# A nanobody against an FeS cluster biogenesis domain-containing protein

The binder covers a largely hydrophobic patch of strands on an FeS cluster biogenesis domain-containing protein, together with the loops beside it.

Target sequence: MFSISSKAAEKAKMILKQEGKEGWGLRIFSAEGYCSPSFGLDIDENPQEGDEVVEKDGLRVFMDKQTFDLLSELELDYYEDEEQEGFILKGPMPSCGPGCGGSCGV

Starting nanobody: EVQLVESGGGLVQAGGSLRLSCAASGFTVSNNNMGWYRQAPGKQRVVVASIDTGGRTEYPDSVKGRFTISRDNAKNTVYLQMNSLKPEDTAVYYCAKIPENPYSFHHWGQGTQVTVSS

Predicted complex (target, then binder):
Amino acid sequence: MFSISSKAAEKAKMILKQEGKEGWGLRIFSAEGYCSPSFGLDIDENPQEGDEVVEKDGLRVFMDKQTFDLLSELELDYYEDEEQEGFILKGPMPSCGPGCGGSCGV
Amino acid sequence: EVQLVESGGGLVQAGGSLRLSCAASGFTVSNNNMGWYRQAPGKQRVVVASIDTGGRTEYPDSVKGRFTISRDNAKNTVYLQMNSLKPEDTAVYYCAKIPENPYSFHHWGQGTQVTVSS
Repeated sequence: MFSISSKAAEKAKMILKQEGKEGWGLRIFSAEGYCSPSFGLDIDENPQEGDEVVEKDGLRVFMDKQTFDLLSELELDYYEDEEQEGFILKGPMPSCGPGCGGSCGV
Repeated sequence: EVQLVESGGGLVQAGGSLRLSCAASGFTVSNNNMGWYRQAPGKQRVVVASIDTGGRTEYPDSVKGRFTISRDNAKNTVYLQMNSLKPEDTAVYYCAKIPENPYSFHHWGQGTQVTVSS
């Protein structure tokens, strides 16, 4: 089941407040690549019809059913060290099959 | 801060051509995998061209032979040359910085509308 870490929820709410969009949510969407899905992250005010909504600590994350299924067993987290920071998905690493030509994530 | 700004979209007749530009800042385009995606209303965003750090390009069959991705490293800019345009190519086109880790999120531009009339 897709989950959201407490750190990701806290950081997302902070960013939304800084943008003047307190009470909004995040949207995770999938994009069709060559070998594996690609993911994007947006800000959205309301879920769309048919969306799955996952809530953590008052943060709502919207996604369509297809994206929800793709995110199974993954967690939205926030990575931070002295050189870089950002939202990231954590979980079982995807494998590139023999026919992917090394183009993972495209 | 990573920024991607697309330009060059517009209205064009079927069979025509357009060249899209993606001005990048906050990173070097030649050190990253870059791509162009498109999204028609109500449809999933889909890749239409990619270029890796070594300059290798890939295209889906629907656009192969008609679309060409390129980059100008001196201008830190990525291009998409679109020839023999069809009404089916109508979409918002997005430039993307593609992370090597498939579970990292792409960086996207705001998109540029391309409309192909019959």

Every structure here, and every gain, loss or lack of change, is computed rather than measured. Numbering is sequential along each chain and follows no antibody scheme.

At the start, the binder's framework residues R45 and V47 pair their backbones with target E32. In its CDR3 loop, Y103 and H106 do the same with target L89 and F39, respectively. Between them, F105 lies among target F39, L41, L76, F87 and L89. Each trial modifies the working design, the best so far, and is compared with it.

## CDR2 and CDR3 at the edges of the site

Trial 1 makes S50→Y/S104→P, with little change in predicted binding. In CDR2, position 50 trades target Y34 for target V106. The CDR3 proline settles against target I88, which serine only grazes, but binder Y103 loses target F39 and L74. Gains and losses may cancel.

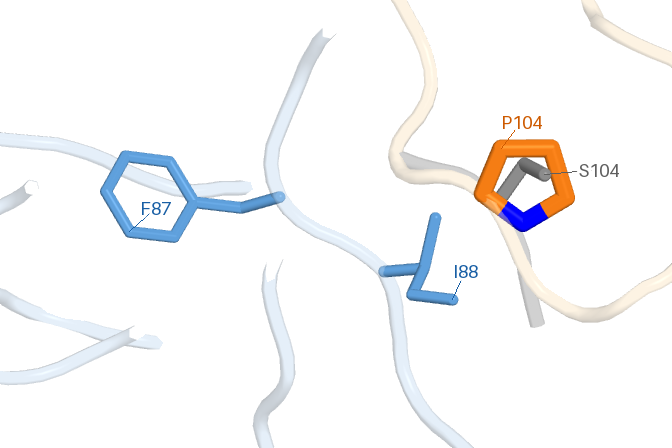
S104→P, with the old side chain gray, the new one orange, and target F87 and I88 blue. Each close-up shows one of several predicted models, with close polar atoms joined by dashes; only those that persist from model to model count as bonds in the text.

Trial 2, I98→G in CDR3, is expected to be neutral. Isoleucine has no stable partner, and glycine only brushes target G105. Binder N33, Y37 and S50 now reach target V106, while contacts with target S30 and F39 are lost.

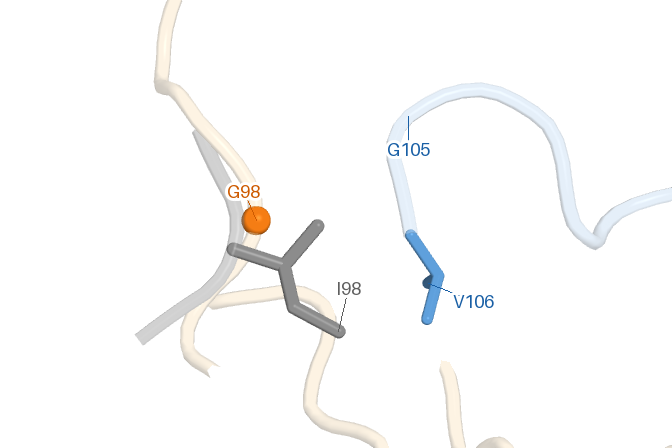
I98→G beside target G105 and V106.

Trial 3 introduces S50→R/N101→R, and predicted binding stays level. R50 gives up serine's contact with target Y34, and R101 in CDR3 skims the surface as asparagine does. Neither positive charge finds a lasting partner, and the starting sequence remains the working design.

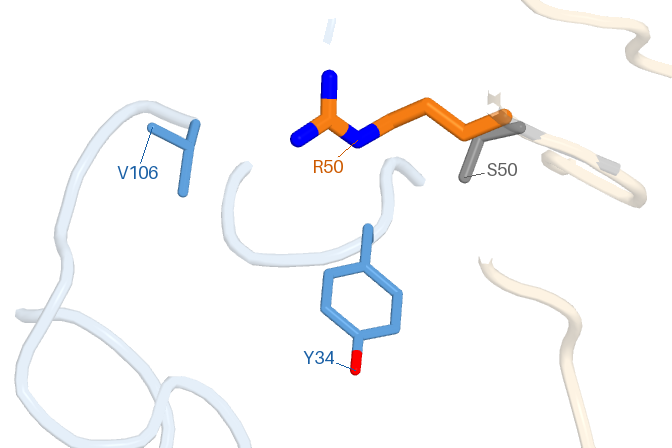
S50→R with target Y34 and V106.

## CDR3 along the target's strands and tail

In trial 4, I98→V/Y103→P is predicted to bind more tightly. Valine rests against G105 and V106, the end of the target's tail. Proline surrenders tyrosine's broad packing and its hydrogen bonds to the backbone of target L89 and P92. A stiffer loop may compensate, although neither replacement can be credited alone. Both enter the working design.

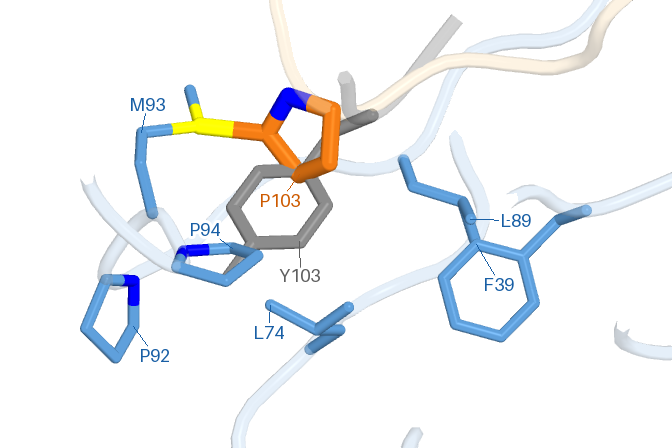
Y103→P among target F39, L74, L89, P92, M93 and P94.

Trial 5, V98→G, is expected to help and is carried forward. Valine's packing on the tail disappears, but binder S104 gains a hydrogen bond to the backbone of target L89, Q44 regains one to target S30, and Y37 meets target S38. Glycine may let the proline-containing loop settle differently, which would fit its neutral showing alongside binder Y103.

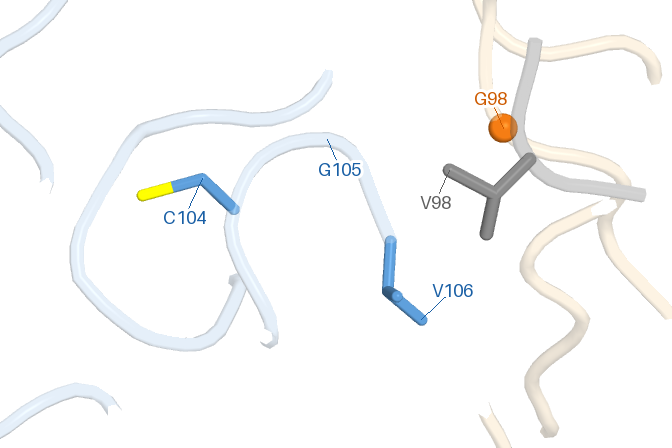
V98→G near target C104, G105 and V106.

Trial 6 pairs E100→H/S104→W, and the variant is predicted to bind far more weakly. Beforehand, E100 only grazes target Q84, while the S104 hydroxyl bonds to target L89. Afterward, the binder cannot be placed reliably. Tryptophan lacks that hydroxyl and may be too bulky, but its effect is not isolated.

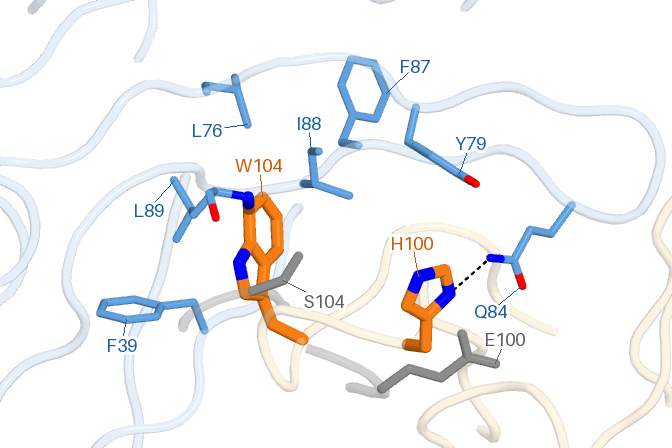
E100→H/S104→W with target Y79, Q84, I88 and L89.

Trial 7's replacement, H106→D, is expected to hurt. Aspartate retains the hydrogen bonds to target S38 and F39, but loses histidine's packing on target S38 and its contacts with target V106. A negative charge may be unwelcome so near hydrophobic strands and the target's C-terminus.

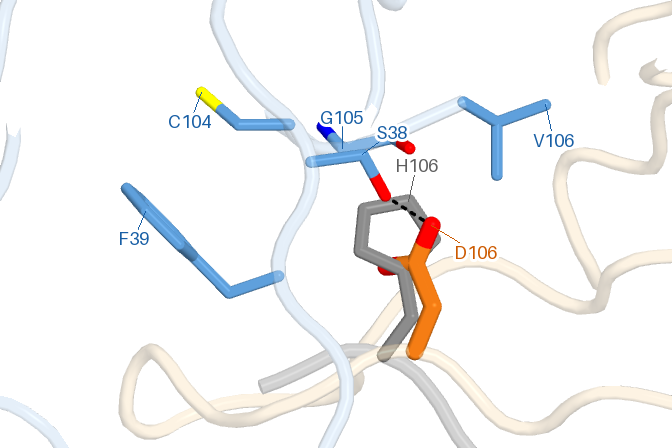
H106→D beside target S38, F39 and V106.

With M34→F/F105→G, trial 8 is predicted to bind far worse. M34 in CDR1 scarcely reaches target V106, whereas F105 fills a hydrophobic pocket that includes target I28, F39, L41 and L89. No dependable bound arrangement emerges. Emptying the pocket is the likelier cause, though the larger CDR1 residue may contribute.

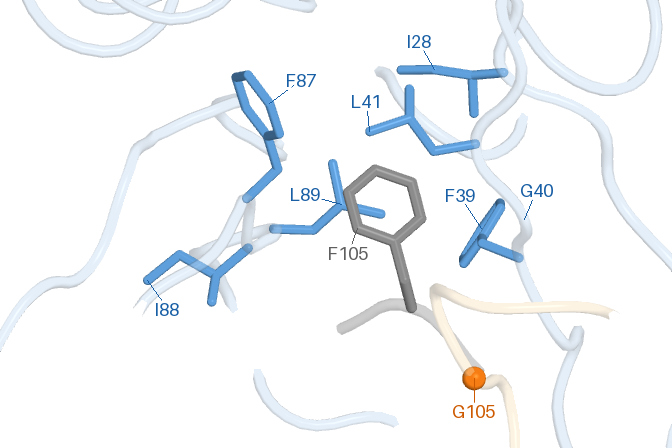
F105→G, overlaid on the earlier design's pose, with target I28, F39, L41, F87 and L89.

Trial 9 combines P103→Y/H106→D and is expected to hurt greatly. Aspartate again lacks histidine's packing. Tyrosine exchanges proline's contact with target L74 for packing on target L89 and M93 and a backbone bond to L89. Binder S104 loses its own bond to that leucine, and W108 its bond to target F39, suggesting a shift along the loop.

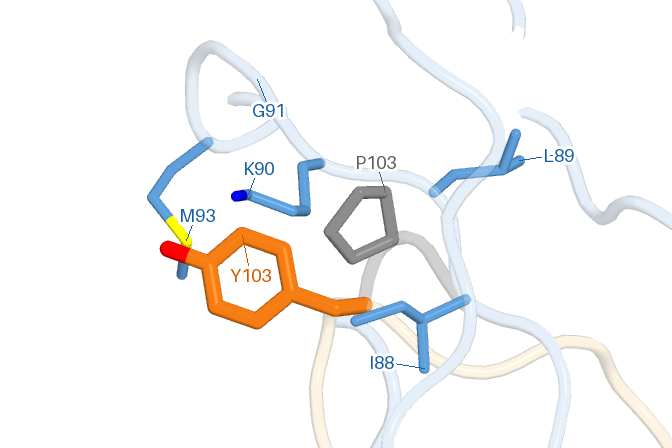
P103→Y, with the old binder overlaid on the new pose, near target I88, L89 and M93.

## CDR2 and the flanks of CDR3

Trial 10 makes E58→K/P103→N, for which much weaker binding is predicted. In CDR2, lysine keeps the packing on target Y34 and adds hydrogen bonds to target Y34 and S103. Asparagine pairs its backbone with target L89, and binder S104 and W108 again lose their bonds. Proline has no backbone NH, so it may avoid a pairing that competes with those bonds.

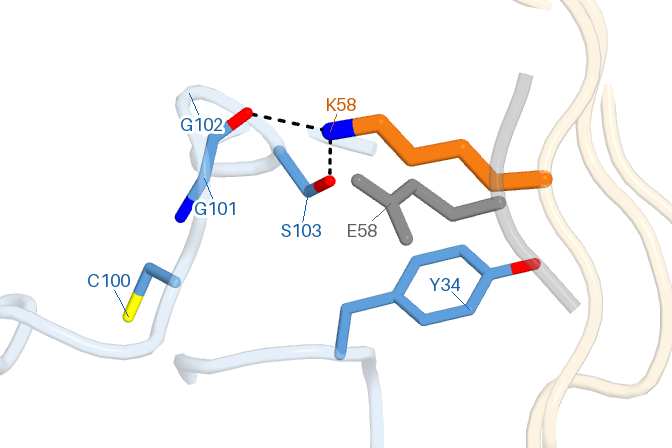
E58→K with target Y34, C100 and S103.

Trial 11, G98→I/P99→A, leaves expected binding about the same and is not retained. Both original residues lightly touch target G105. Isoleucine now packs against target V106, alanine has no steady partner, and binder Y37 loses target S38. Glycine at 98 thus appears dispensable in this setting.

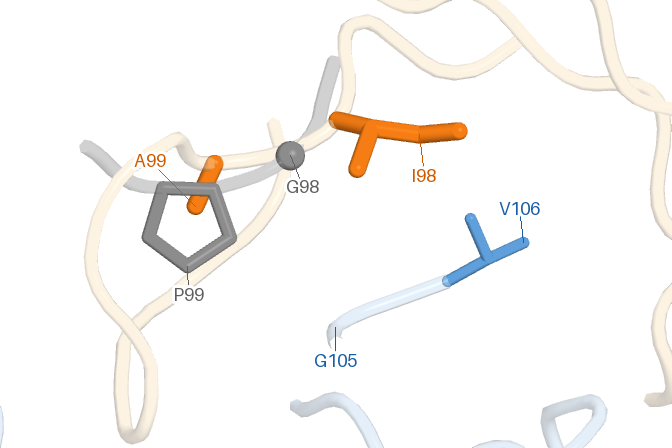
G98→I/P99→A beside target G105 and V106.

In trial 12, R56→Q/H106→N is predicted to bind better and becomes the working design. In CDR2, glutamine drops arginine's fleeting contact with target G101 and G102. Asparagine keeps the hydrogen bonds to target S38 and F39 while shedding histidine's packing. These contacts do not explain the gain, and either replacement could be responsible. Since aspartate makes the same bonds, however, its charge looks a plausible reason for its earlier penalty.

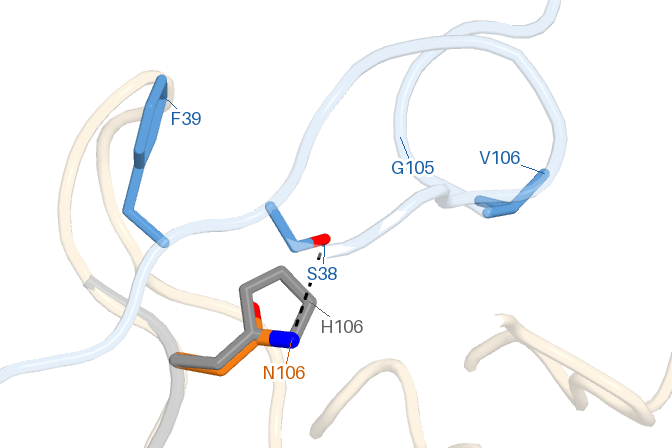
H106→N with target S38, F39, G105 and V106.

Trial 13 makes E58→M, with no appreciable predicted effect. Methionine gives up glutamate's hydrogen bond to target Y34, still lies against the ring, and reaches target C100. Binder N33 and D52 gain bonds to target G102. The exchange seems even, and E58 stays.

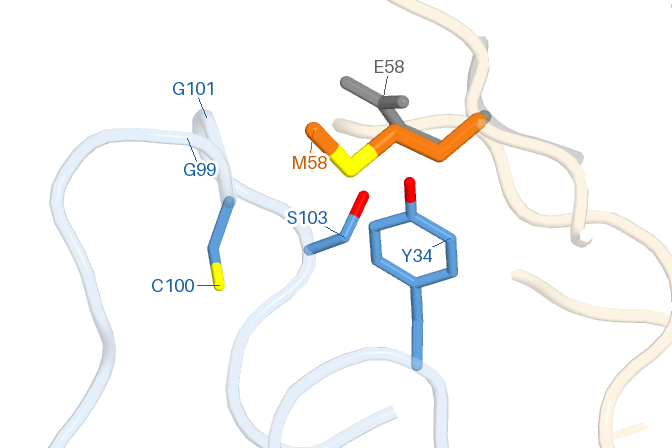
E58→M near target Y34 and C100.

## The hydrophobic pocket and its neighboring backbone

Trial 14, Y59→F/F105→P, is expected to hurt severely. Y59 in CDR2 has only marginal contact with target Y34, while F105 is surrounded by target residues. The variant has no reliable placement. Proline probably cannot fill the ring's space and may also distort the backbone.

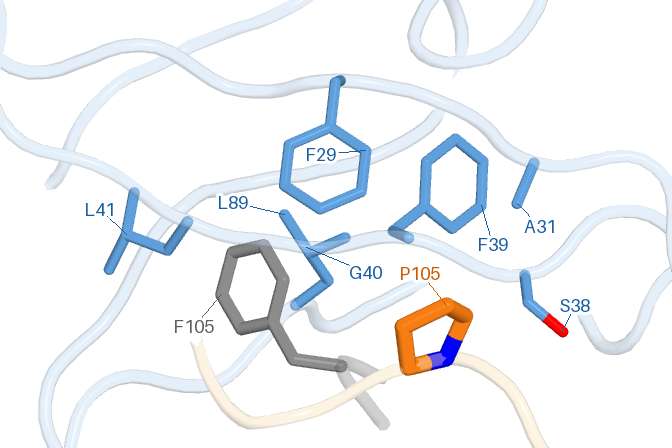
F105→P, overlaid on the earlier design's pose, with target F39, G40, L41 and L89.

For trial 15, P103→N/N106→V, the prediction is far weaker binding. Valine preserves the backbone pairing with target F39, but its side chain cannot hydrogen-bond to target S38. N103 abandons proline's packing on target L74 and P94 and pairs with target L89. Once more, binder S104 and W108 lose their bonds to the target backbone.

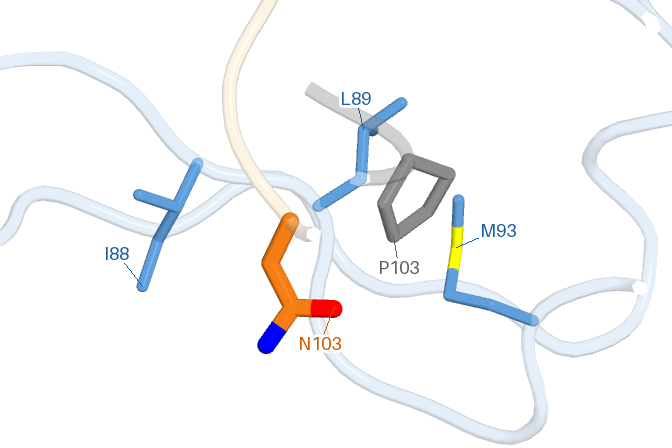
P103→N, with the old binder overlaid on the new pose, beside target I88, L89 and M93.

Trial 16 introduces E100→K/F105→G and is predicted to bind much worse. E100 has no stable contact to lose, whereas glycine removes the ring from the pocket, and the bound arrangement becomes uncertain. Loss of F105 is again the probable cause, though the charge reversal is not tested alone.

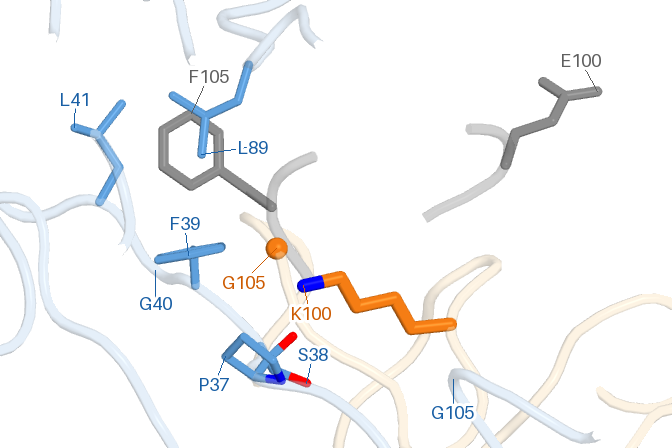
E100→K/F105→G, overlaid on the earlier design's pose, with target F39, L41, L89 and G105.

Trial 17, P103→Y/N106→D, is expected to hurt substantially. Aspartate keeps asparagine's hydrogen bonds but adds a charge. Tyrosine trades proline's contacts with target L74 and P94 for packing and backbone pairing with target L89. The S104 and W108 bonds vanish from the binder, as they do whenever P103 is replaced.

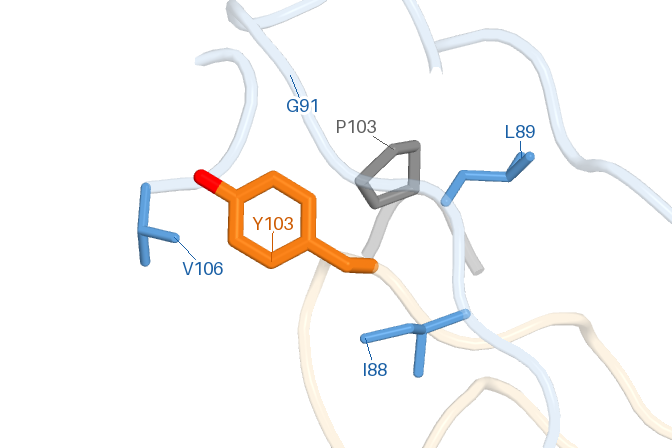
P103→Y, with the old binder overlaid on the new pose, near target I88, L89 and G91.

## The interface as a whole

The best design is that of trial 12. It carries R56→Q/I98→G/Y103→P/H106→N, has a confidently modelled interface, and is predicted to bind far more tightly than the start.

Final nanobody: EVQLVESGGGLVQAGGSLRLSCAASGFTVSNNNMGWYRQAPGKQRVVVASIDTGGQTEYPDSVKGRFTISRDNAKNTVYLQMNSLKPEDTAVYYCAKGPENPPSFNHWGQGTQVTVSS

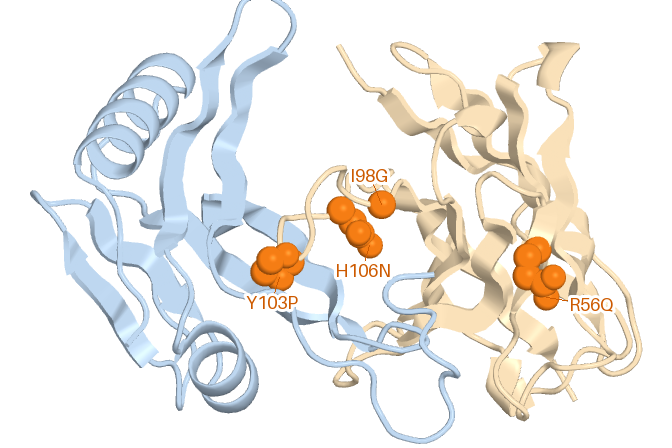
The final complex, with the target pale blue, the binder pale orange, and side chains that differ from the start as orange spheres.

The predictions favor a large hydrophobic side chain, here phenylalanine, at binder position 105, in the pocket around target F39, L41 and L89. Beside it they favor proline at 103, a small hydrogen-bonding serine at 104, and an uncharged polar residue such as asparagine at 106, facing target S38. Glycine at 98 is preferred to valine, but its advantage depends on context. The binder's framework supplies the rest: Q44 to V47 run along target F29 to Y34, Y37 bonds to target S38, and W108 bonds to target F39. These framework positions are never varied.

The predictions disfavor aspartate at 106 and, on the evidence of paired replacements, glycine or proline at 105, tryptophan at 104, and tyrosine or asparagine at 103. Extra contacts with the target's tail bring no consistent predicted benefit, so the fit of CDR3 against the strands appears to matter more.